# Minibinder variants against bacterial phosphoribosylpyrophosphate synthetase

Target, bacterial phosphoribosylpyrophosphate synthetase: MSIHAYRTVAEAVRALEQRGFTANFELIGKTFRAVESGKTFAPGDLTIVEHHRFEGASDPEELAVVYAIQAKDGTRGTLVDAYGVYANPDLSAFLKDVSIQEDRAA

Starting binder: SPVARAAGMTFEEVRELLKREFREKVEERLREAERRAASGESAEEAYGEFMRYKIPAVHAFLRYLNYLIRGRMSPSDAVRRFLEVLA

Folding the sequences together gives this model.
Amino acid sequence: MSIHAYRTVAEAVRALEQRGFTANFELIGKTFRAVESGKTFAPGDLTIVEHHRFEGASDPEELAVVYAIQAKDGTRGTLVDAYGVYANPDLSAFLKDVSIQEDRAA
Amino acid sequence: SPVARAAGMTFEEVRELLKREFREKVEERLREAERRAASGESAEEAYGEFMRYKIPAVHAFLRYLNYLIRGRMSPSDAVRRFLEVLA
């Protein structure tokens, strides 16, 4: 059941890996890349398929958001960031131009 | 010592260790900011400095946690690097 969302970042990342989101995406400076391959992407190459926020008090894991992302070249991976006032502002600016999949809103 | 002990820890034990270290250091810095504000310093400056500490600490926690999840960093290395950020 989707109401039993992931409790931790590790649960989300591992579940998404089992679903084929195996690349580890990271913004390094101003460059968005799949860390393992070193392949780089522009915002227009990417679609956010889903995201998972972890809400809580001051536990740093409860400040996380995990994005599942698919690239036009078929690469699928995950991106871990903090949300709200803790969000990486460079990443937030990059993601503004990334498409968001609306399959759940159909 | 926490670095040495980490080699024998499970993932869950390392995760809880990182959380404990984060909480202890962040609470210490928050108390410092509170003392500065209470002593008549600008609250904006005191809590701004606290947030300039806390934000990088949050990102370091998530970065090293992610590397542990992915098997890209040993438990000892993750603990060592995270403690360096908290210092």

None of these binders has been made or assayed, so every structure and binding effect here is a prediction.

## 1. Arg72→Gln

Evaluated Arg72→Gln against the starting binder. Predicted verdict: a gain. Arg72, in a binder loop, only grazes the target's Asn24, Val35 and Glu36. Gln hydrogen-bonds to Asn24 and Glu36, and the binder's Arg70 picks up packing against target Glu17. The shorter amide, both donor and acceptor, probably fits this polar spot better. This variant becomes the reference.

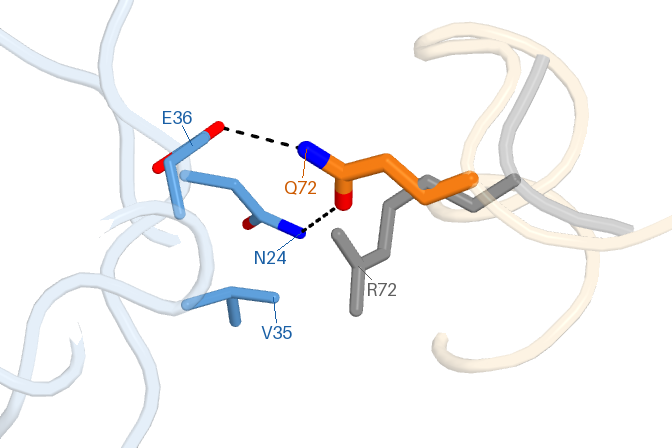
Arg72→Gln, with the old side chain in gray, the new one in orange, and target Asn24, Val35 and Glu36 in blue. The close-ups each come from a single predicted structure, whose polar contacts are dashed; a bond that most other predictions lack is treated as absent in the text.

## 2. Ile69→Ser/Arg70→Tyr

The Ile69→Ser/Arg70→Tyr variant shows much poorer predicted binding. In the reference, these helix 3 residues do different jobs. Ile69 covers the target's Val9, Ala10 and Val13, while Arg70 forms a salt bridge with Glu17 and hydrogen-bonds to Thr78 and the backbone of Thr22 and Ala23.

The variant has no reliable bound arrangement. Losing both hydrophobic cover and a polar network is a plausible cause, but the two effects cannot be separated. The reference stays.

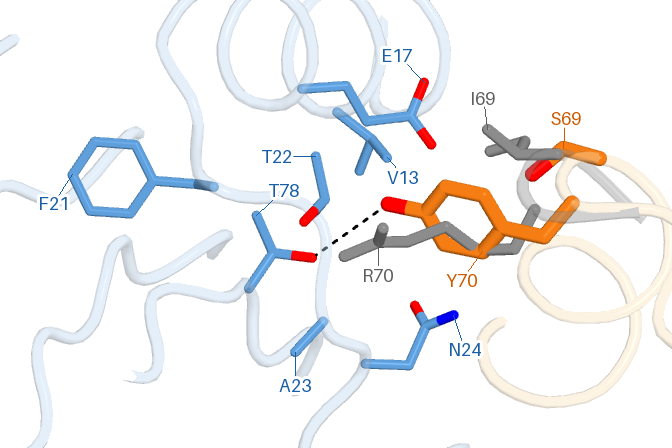
Ile69→Ser/Arg70→Tyr with target Val13, Glu17, Thr22, Ala23, Asn24 and Thr78.

## 3. Ile69→Val

With mutant Ile69→Val, predicted target binding is roughly preserved. Val still rests on the target's Ala10 and Val13 but no longer reaches Val9, and binder Arg70 loses its packing on Glu17. A slightly smaller branched hydrophobe seems sufficient for this patch. With no advantage from the replacement, Ile69 stays.

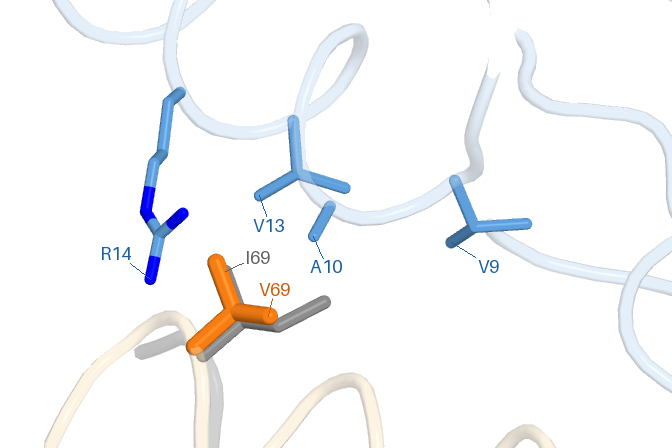
Ile69→Val with target Val9, Ala10, Val13 and Arg14.

## 4. Glu12→Lys/Leu62→Lys

Evaluated Glu12→Lys/Leu62→Lys. Predicted verdict: a large loss. Binder Glu12, in helix 2, has no lasting contact with the target, whereas Leu62, in helix 3, sits against target Ala64 and Ala82. No dependable complex emerges for the variant.

I suspect Lys62, since burying a charge against alanines is costly, although this pair does not isolate it. Neither replacement is kept.

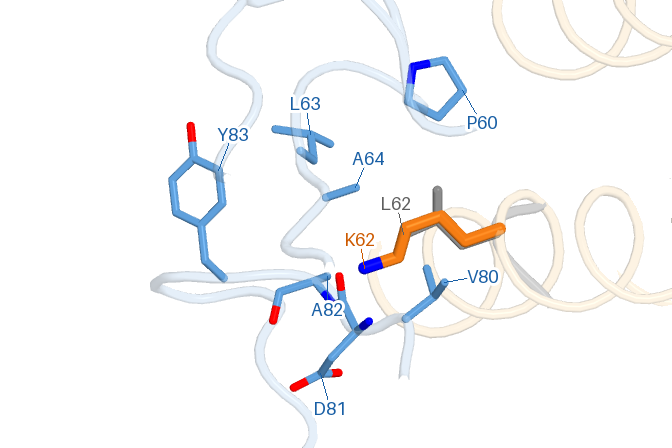
Leu62→Lys, laid onto the reference's pose, with target Leu63, Ala64, Val80 and Ala82.

## 5. Leu62→Ala

The Leu62→Ala variant shows far weaker predicted binding. Leu's contacts with target Ala64 and Ala82 give way to a model with no trustworthy placement of the binder. This time no charge is introduced and nothing else is replaced, so Leu62 itself matters. The target's alanines are small, and the binder probably has to supply the nonpolar bulk that fills the space beside them. Leu62 stays.

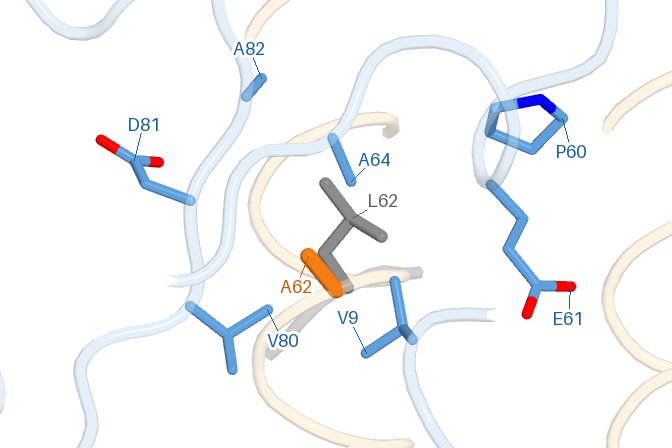
Leu62→Ala with target Ala64, Val80 and Ala82.

## 6. Phe61→Tyr/Tyr64→Ala

With mutant Phe61→Tyr/Tyr64→Ala, predicted target binding is enhanced. Both positions lie in binder helix 3. Tyr61 lies against the target's Pro60 and Glu61 just as Phe did, and binder position 64 makes no steady contact before or after.

Elsewhere, binder Lys19 loses its salt bridge to target Glu61, and Arg70 its packing on Glu17. The contacts do not explain the gain, and neither replacement can claim it alone. Both enter the reference.

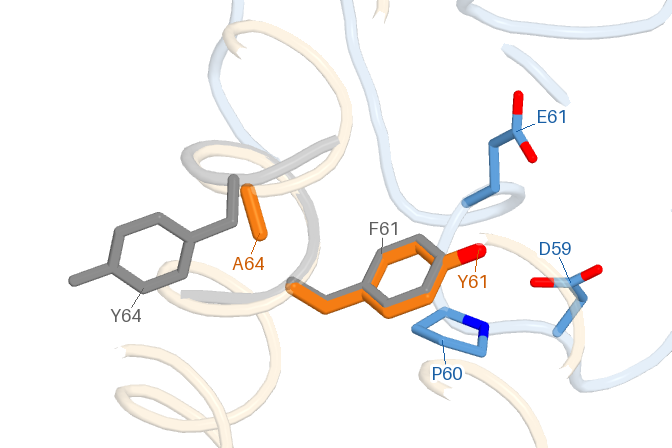
Phe61→Tyr/Tyr64→Ala with target Asp59, Pro60 and Glu61.

## 7. His59→Tyr

Evaluated His59→Tyr. Predicted verdict: a loss. From helix 3, binder His59 hydrogen-bonds to the backbone of target Tyr86 and leans on Asn88. Tyr gives up that bond and only brushes Asp81 and Asn88. Its larger, rigid ring probably cannot place a polar group where the target's loop backbone can use it. The replacement is dropped.

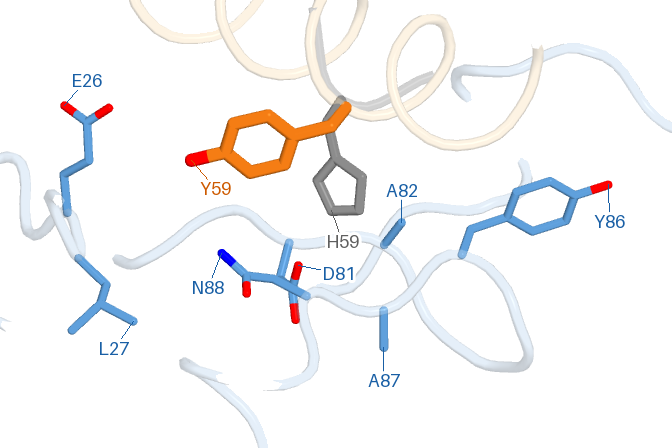
His59→Tyr with target Asp81, Tyr86, Ala87 and Asn88.

## 8. Tyr61→Arg

The Tyr61→Arg variant shows poorer predicted binding. Arg forms salt bridges with the target's Asp59 and Glu62 and packs against the latter, but abandons the ring's contacts with Pro60 and Glu61. Binder Val58 also loses target Leu63, and binder Leu65 loses target Val9.

Matching the charge of this acidic stretch looks attractive, yet exposed salt bridges apparently do not repay the lost packing. Tyr61 stays.

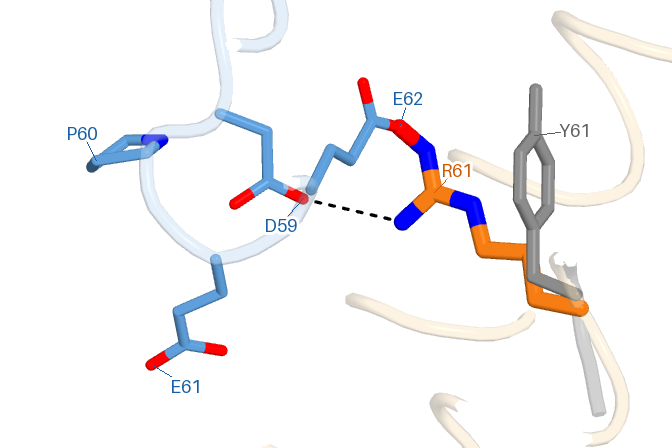
Tyr61→Arg with target Asp59, Pro60, Glu61 and Glu62.

## 9. Arg70→Ala

With mutant Arg70→Ala, predicted target binding is sharply diminished. Ala keeps only a contact with target Asn24. Gone are the packing on Val13, the Glu17 salt bridge, and the hydrogen bonds to Thr78 and the backbone of Thr22 and Ala23.

Binder Gln72 also loses its bonds to Asn24 and Glu36, and Leu65 comes off Val9. New packing by binder Arg15 on target Glu61 and Leu62 on Val80 does not compensate. Arg70 appears to anchor this end of the helix, and it stays.

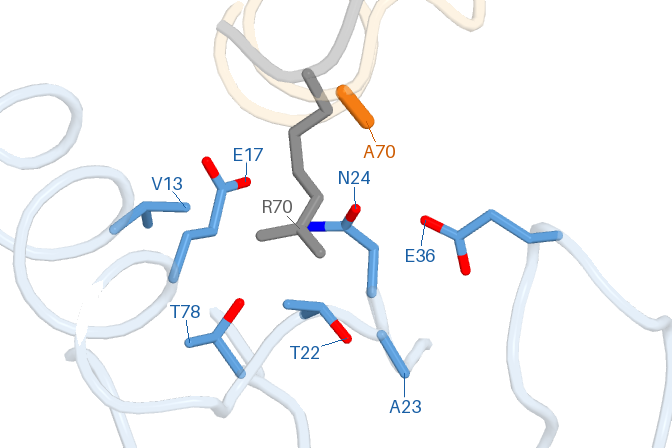
Arg70→Ala with target Val13, Glu17, Thr22, Ala23, Asn24 and Thr78.

## 10. Arg70→Ile

Evaluated Arg70→Ile. Predicted verdict: a large loss. Like Ala, Ile touches only target Asn24. Binder Asn66 and Gln72 stop hydrogen-bonding to that residue, and Gln72 trades its Glu36 bond for packing on Val35.

Hydrophobic bulk is no rescue, which suggests that the site needs the reach and hydrogen-bond donors of arginine. The reference is unchanged.

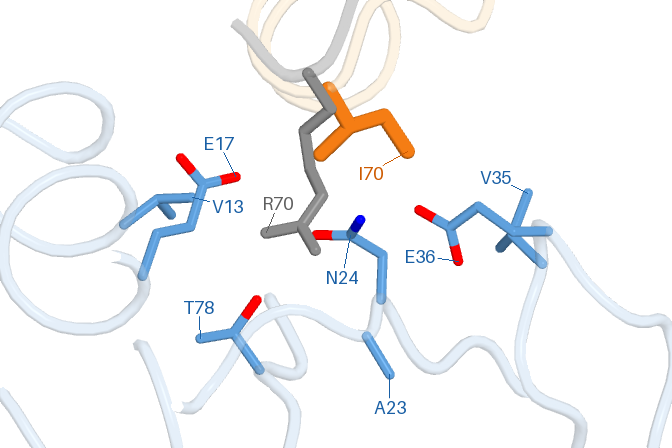
Arg70→Ile with target Val13, Glu17, Asn24, Val35, Glu36 and Thr78.

## 11. Tyr61→Phe/Ser76→Ala

The Tyr61→Phe/Ser76→Ala variant shows essentially unchanged predicted binding. Phe covers target Pro60 and Glu61 as Tyr does, and binder position 76, in helix 4, has no steady contact as either Ser or Ala.

Unless the replacements offset each other, the ring at binder position 61 matters more than its hydroxyl. That hints at a role for Tyr64→Ala in variant 6 without proving one. Neither replacement is adopted.

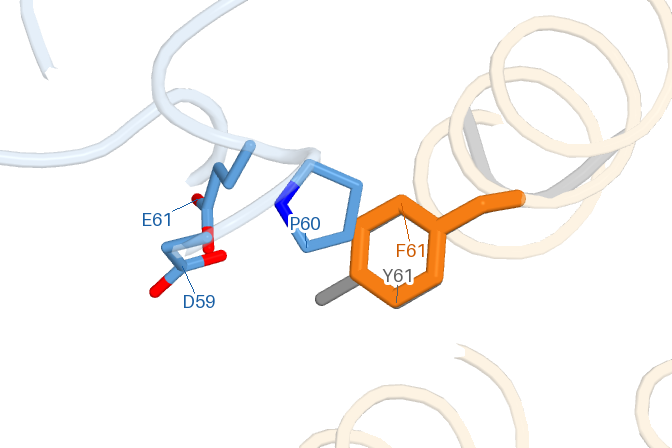
Tyr61→Phe with target Asp59, Pro60 and Glu61.

## 12. Tyr67→Asn

With mutant Tyr67→Asn, predicted target binding is diminished. Tyr67, in binder helix 3, hydrogen-bonds to target Glu26 and packs against both Glu26 and Val35. Asn makes only glancing contact with Asn24 and Glu26, although binder Arg70 regains its packing on Glu17. Asn can donate a hydrogen bond, but it is probably too short to do so here and has no ring to cover Val35. Tyr67 stays.

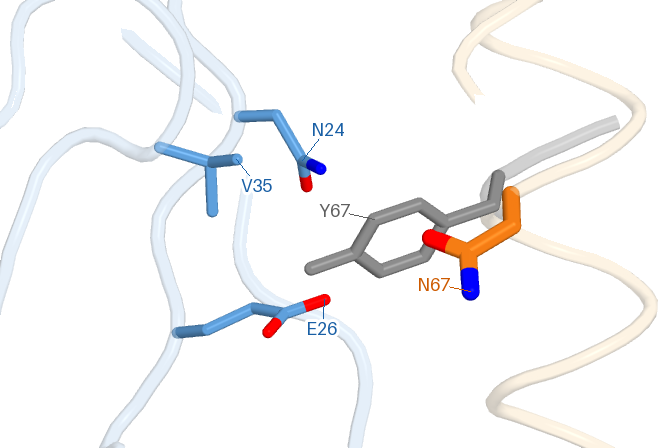
Tyr67→Asn with target Asn24, Glu26 and Val35.

## 13. Lys54→Gln/Tyr67→Glu

Evaluated Lys54→Gln/Tyr67→Glu. Predicted verdict: a large loss. In binder helix 3, Gln54 keeps the packing that Lys had on target Tyr86 but not the hydrogen bond. Glu67 gives up the tyrosine's contacts and puts a negative charge close to target Glu26. Binder His59 gains contact with Ala82, while Arg70 loses Val13.

Charge repulsion could explain why this fares worse than Asn67, but the lost Lys54 bond may contribute too. Both replacements are dropped.

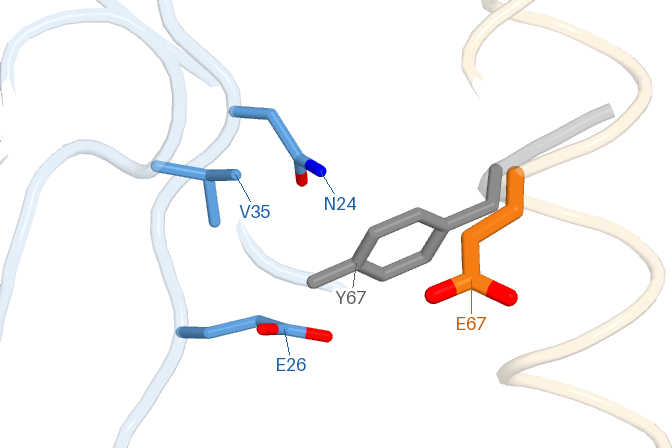
Tyr67→Glu with target Asn24, Glu26 and Val35.

## 14. Arg23→Glu/His59→Arg

The Arg23→Glu/His59→Arg variant shows better predicted binding. Binder Arg59 keeps the hydrogen bond to the target's Tyr86 backbone and the packing on Asn88, and adds a bond to the Ala87 backbone. Position 23, in binder helix 2, stays marginal, skimming target Ser58 as Arg and Asp59 as Glu.

The gain comes even though binder Lys19 loses its packing and salt bridge with Asp59, and Arg70 its salt bridge with Glu17. A flexible donor probably suits the target's loop better than His or Tyr, though Arg59 is not tested alone. Both replacements join the reference.

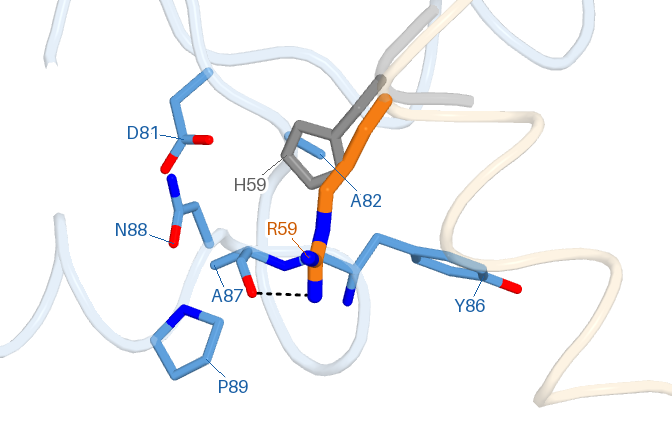
His59→Arg with target Tyr86, Ala87, Asn88 and Pro89.

## 15. Arg15→Ala

With mutant Arg15→Ala, predicted target binding is about preserved. Arg15, in binder helix 2, touches target Thr8 and forms a salt bridge with Glu61, whereas Ala holds no steady contact. That bridge seems to add little, perhaps because water competes well for both charges. There is no gain either, so Arg15 stays.

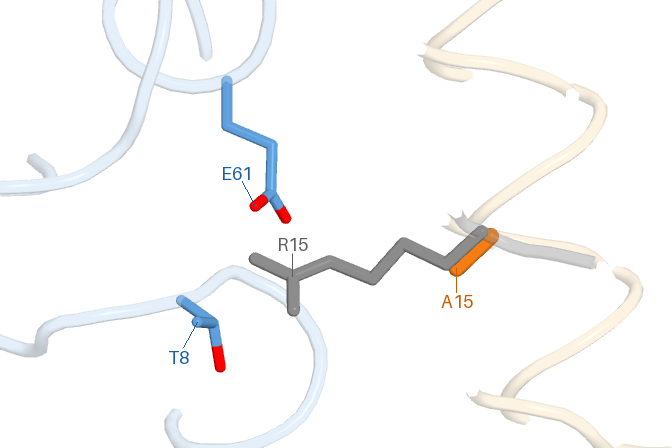
Arg15→Ala with target Thr8 and Glu61.

## 16. Arg15→Tyr

Evaluated Arg15→Tyr. Predicted verdict: a loss. Tyr replaces the Thr8 contact and the salt bridge with a hydrogen bond and packing against target Glu61. Binder Lys19 recovers its bridge to Asp59, but Phe11 comes off target Ala10.

Since Ala is tolerated, losing arginine is unlikely to be the problem. More plausibly, the bulky ring disturbs how helix 2 sits. The replacement is not kept.

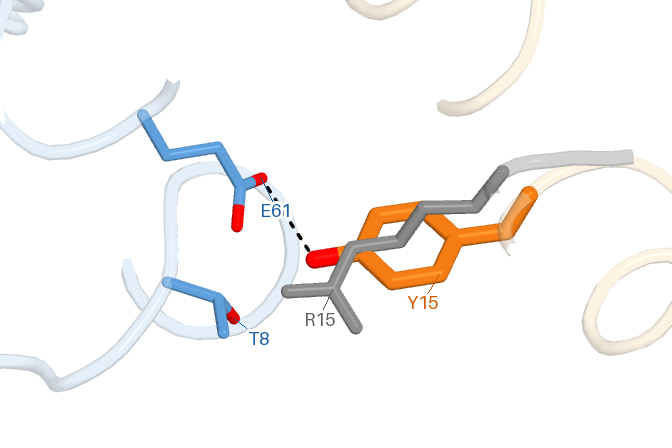
Arg15→Tyr with target Thr8 and Glu61.

## The final design and what the target wants

The best design overall is variant 14, which carries Arg23→Glu/His59→Arg/Phe61→Tyr/Tyr64→Ala/Arg72→Gln. It is predicted to bind far better than the starting binder, with a confidently modelled interface.

Final binder: SPVARAAGMTFEEVRELLKREFEEKVEERLREAERRAASGESAEEAYGEFMRYKIPAVRAYLRALNYLIRGQMSPSDAVRRFLEVLA

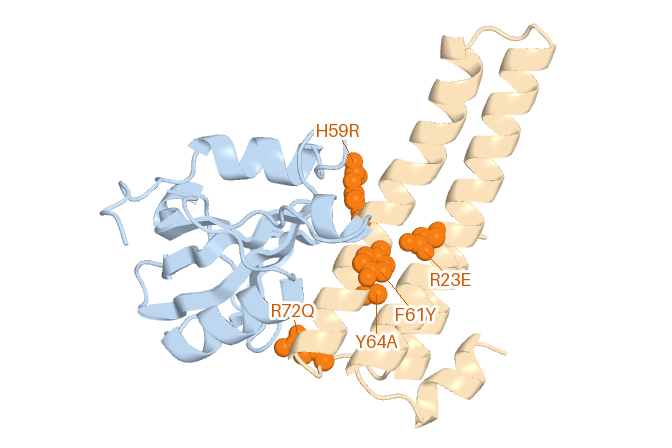
The final complex, with the target in pale blue, the binder in pale orange and the side chains that differ from the start as orange spheres.

The predictions favor an interface carried mainly by binder helix 3. Its nonpolar contacts call for Leu62 against the target's Ala64 and Ala82, Ile or Val at 69 against Ala10 and Val13, and an aromatic ring at 61 over Pro60. Binder Met51, Lys54, Ile55 and Val58 also gather around target Tyr86, though none is tested alone.

The favored polar residues are those that reach their partners. Arg70 bonds to target Thr78 and nearby backbone, Tyr67 to Glu26, and loop residue Gln72 to Asn24 and Glu36. At binder position 59, the models prefer a donor to the backbone around target Tyr86, with Arg in the best design.

They argue against shrinking Leu62 or Tyr67, putting Ala or Ile at 70, and placing Tyr at 15 or 59. A charge at binder position 62 and an acid facing target Glu26 also look risky, though each appears only in a double replacement. Salt bridges to the target's acidic loop from Asp59 to Glu62 seem dispensable, and the predictions do not favor trading packing for them.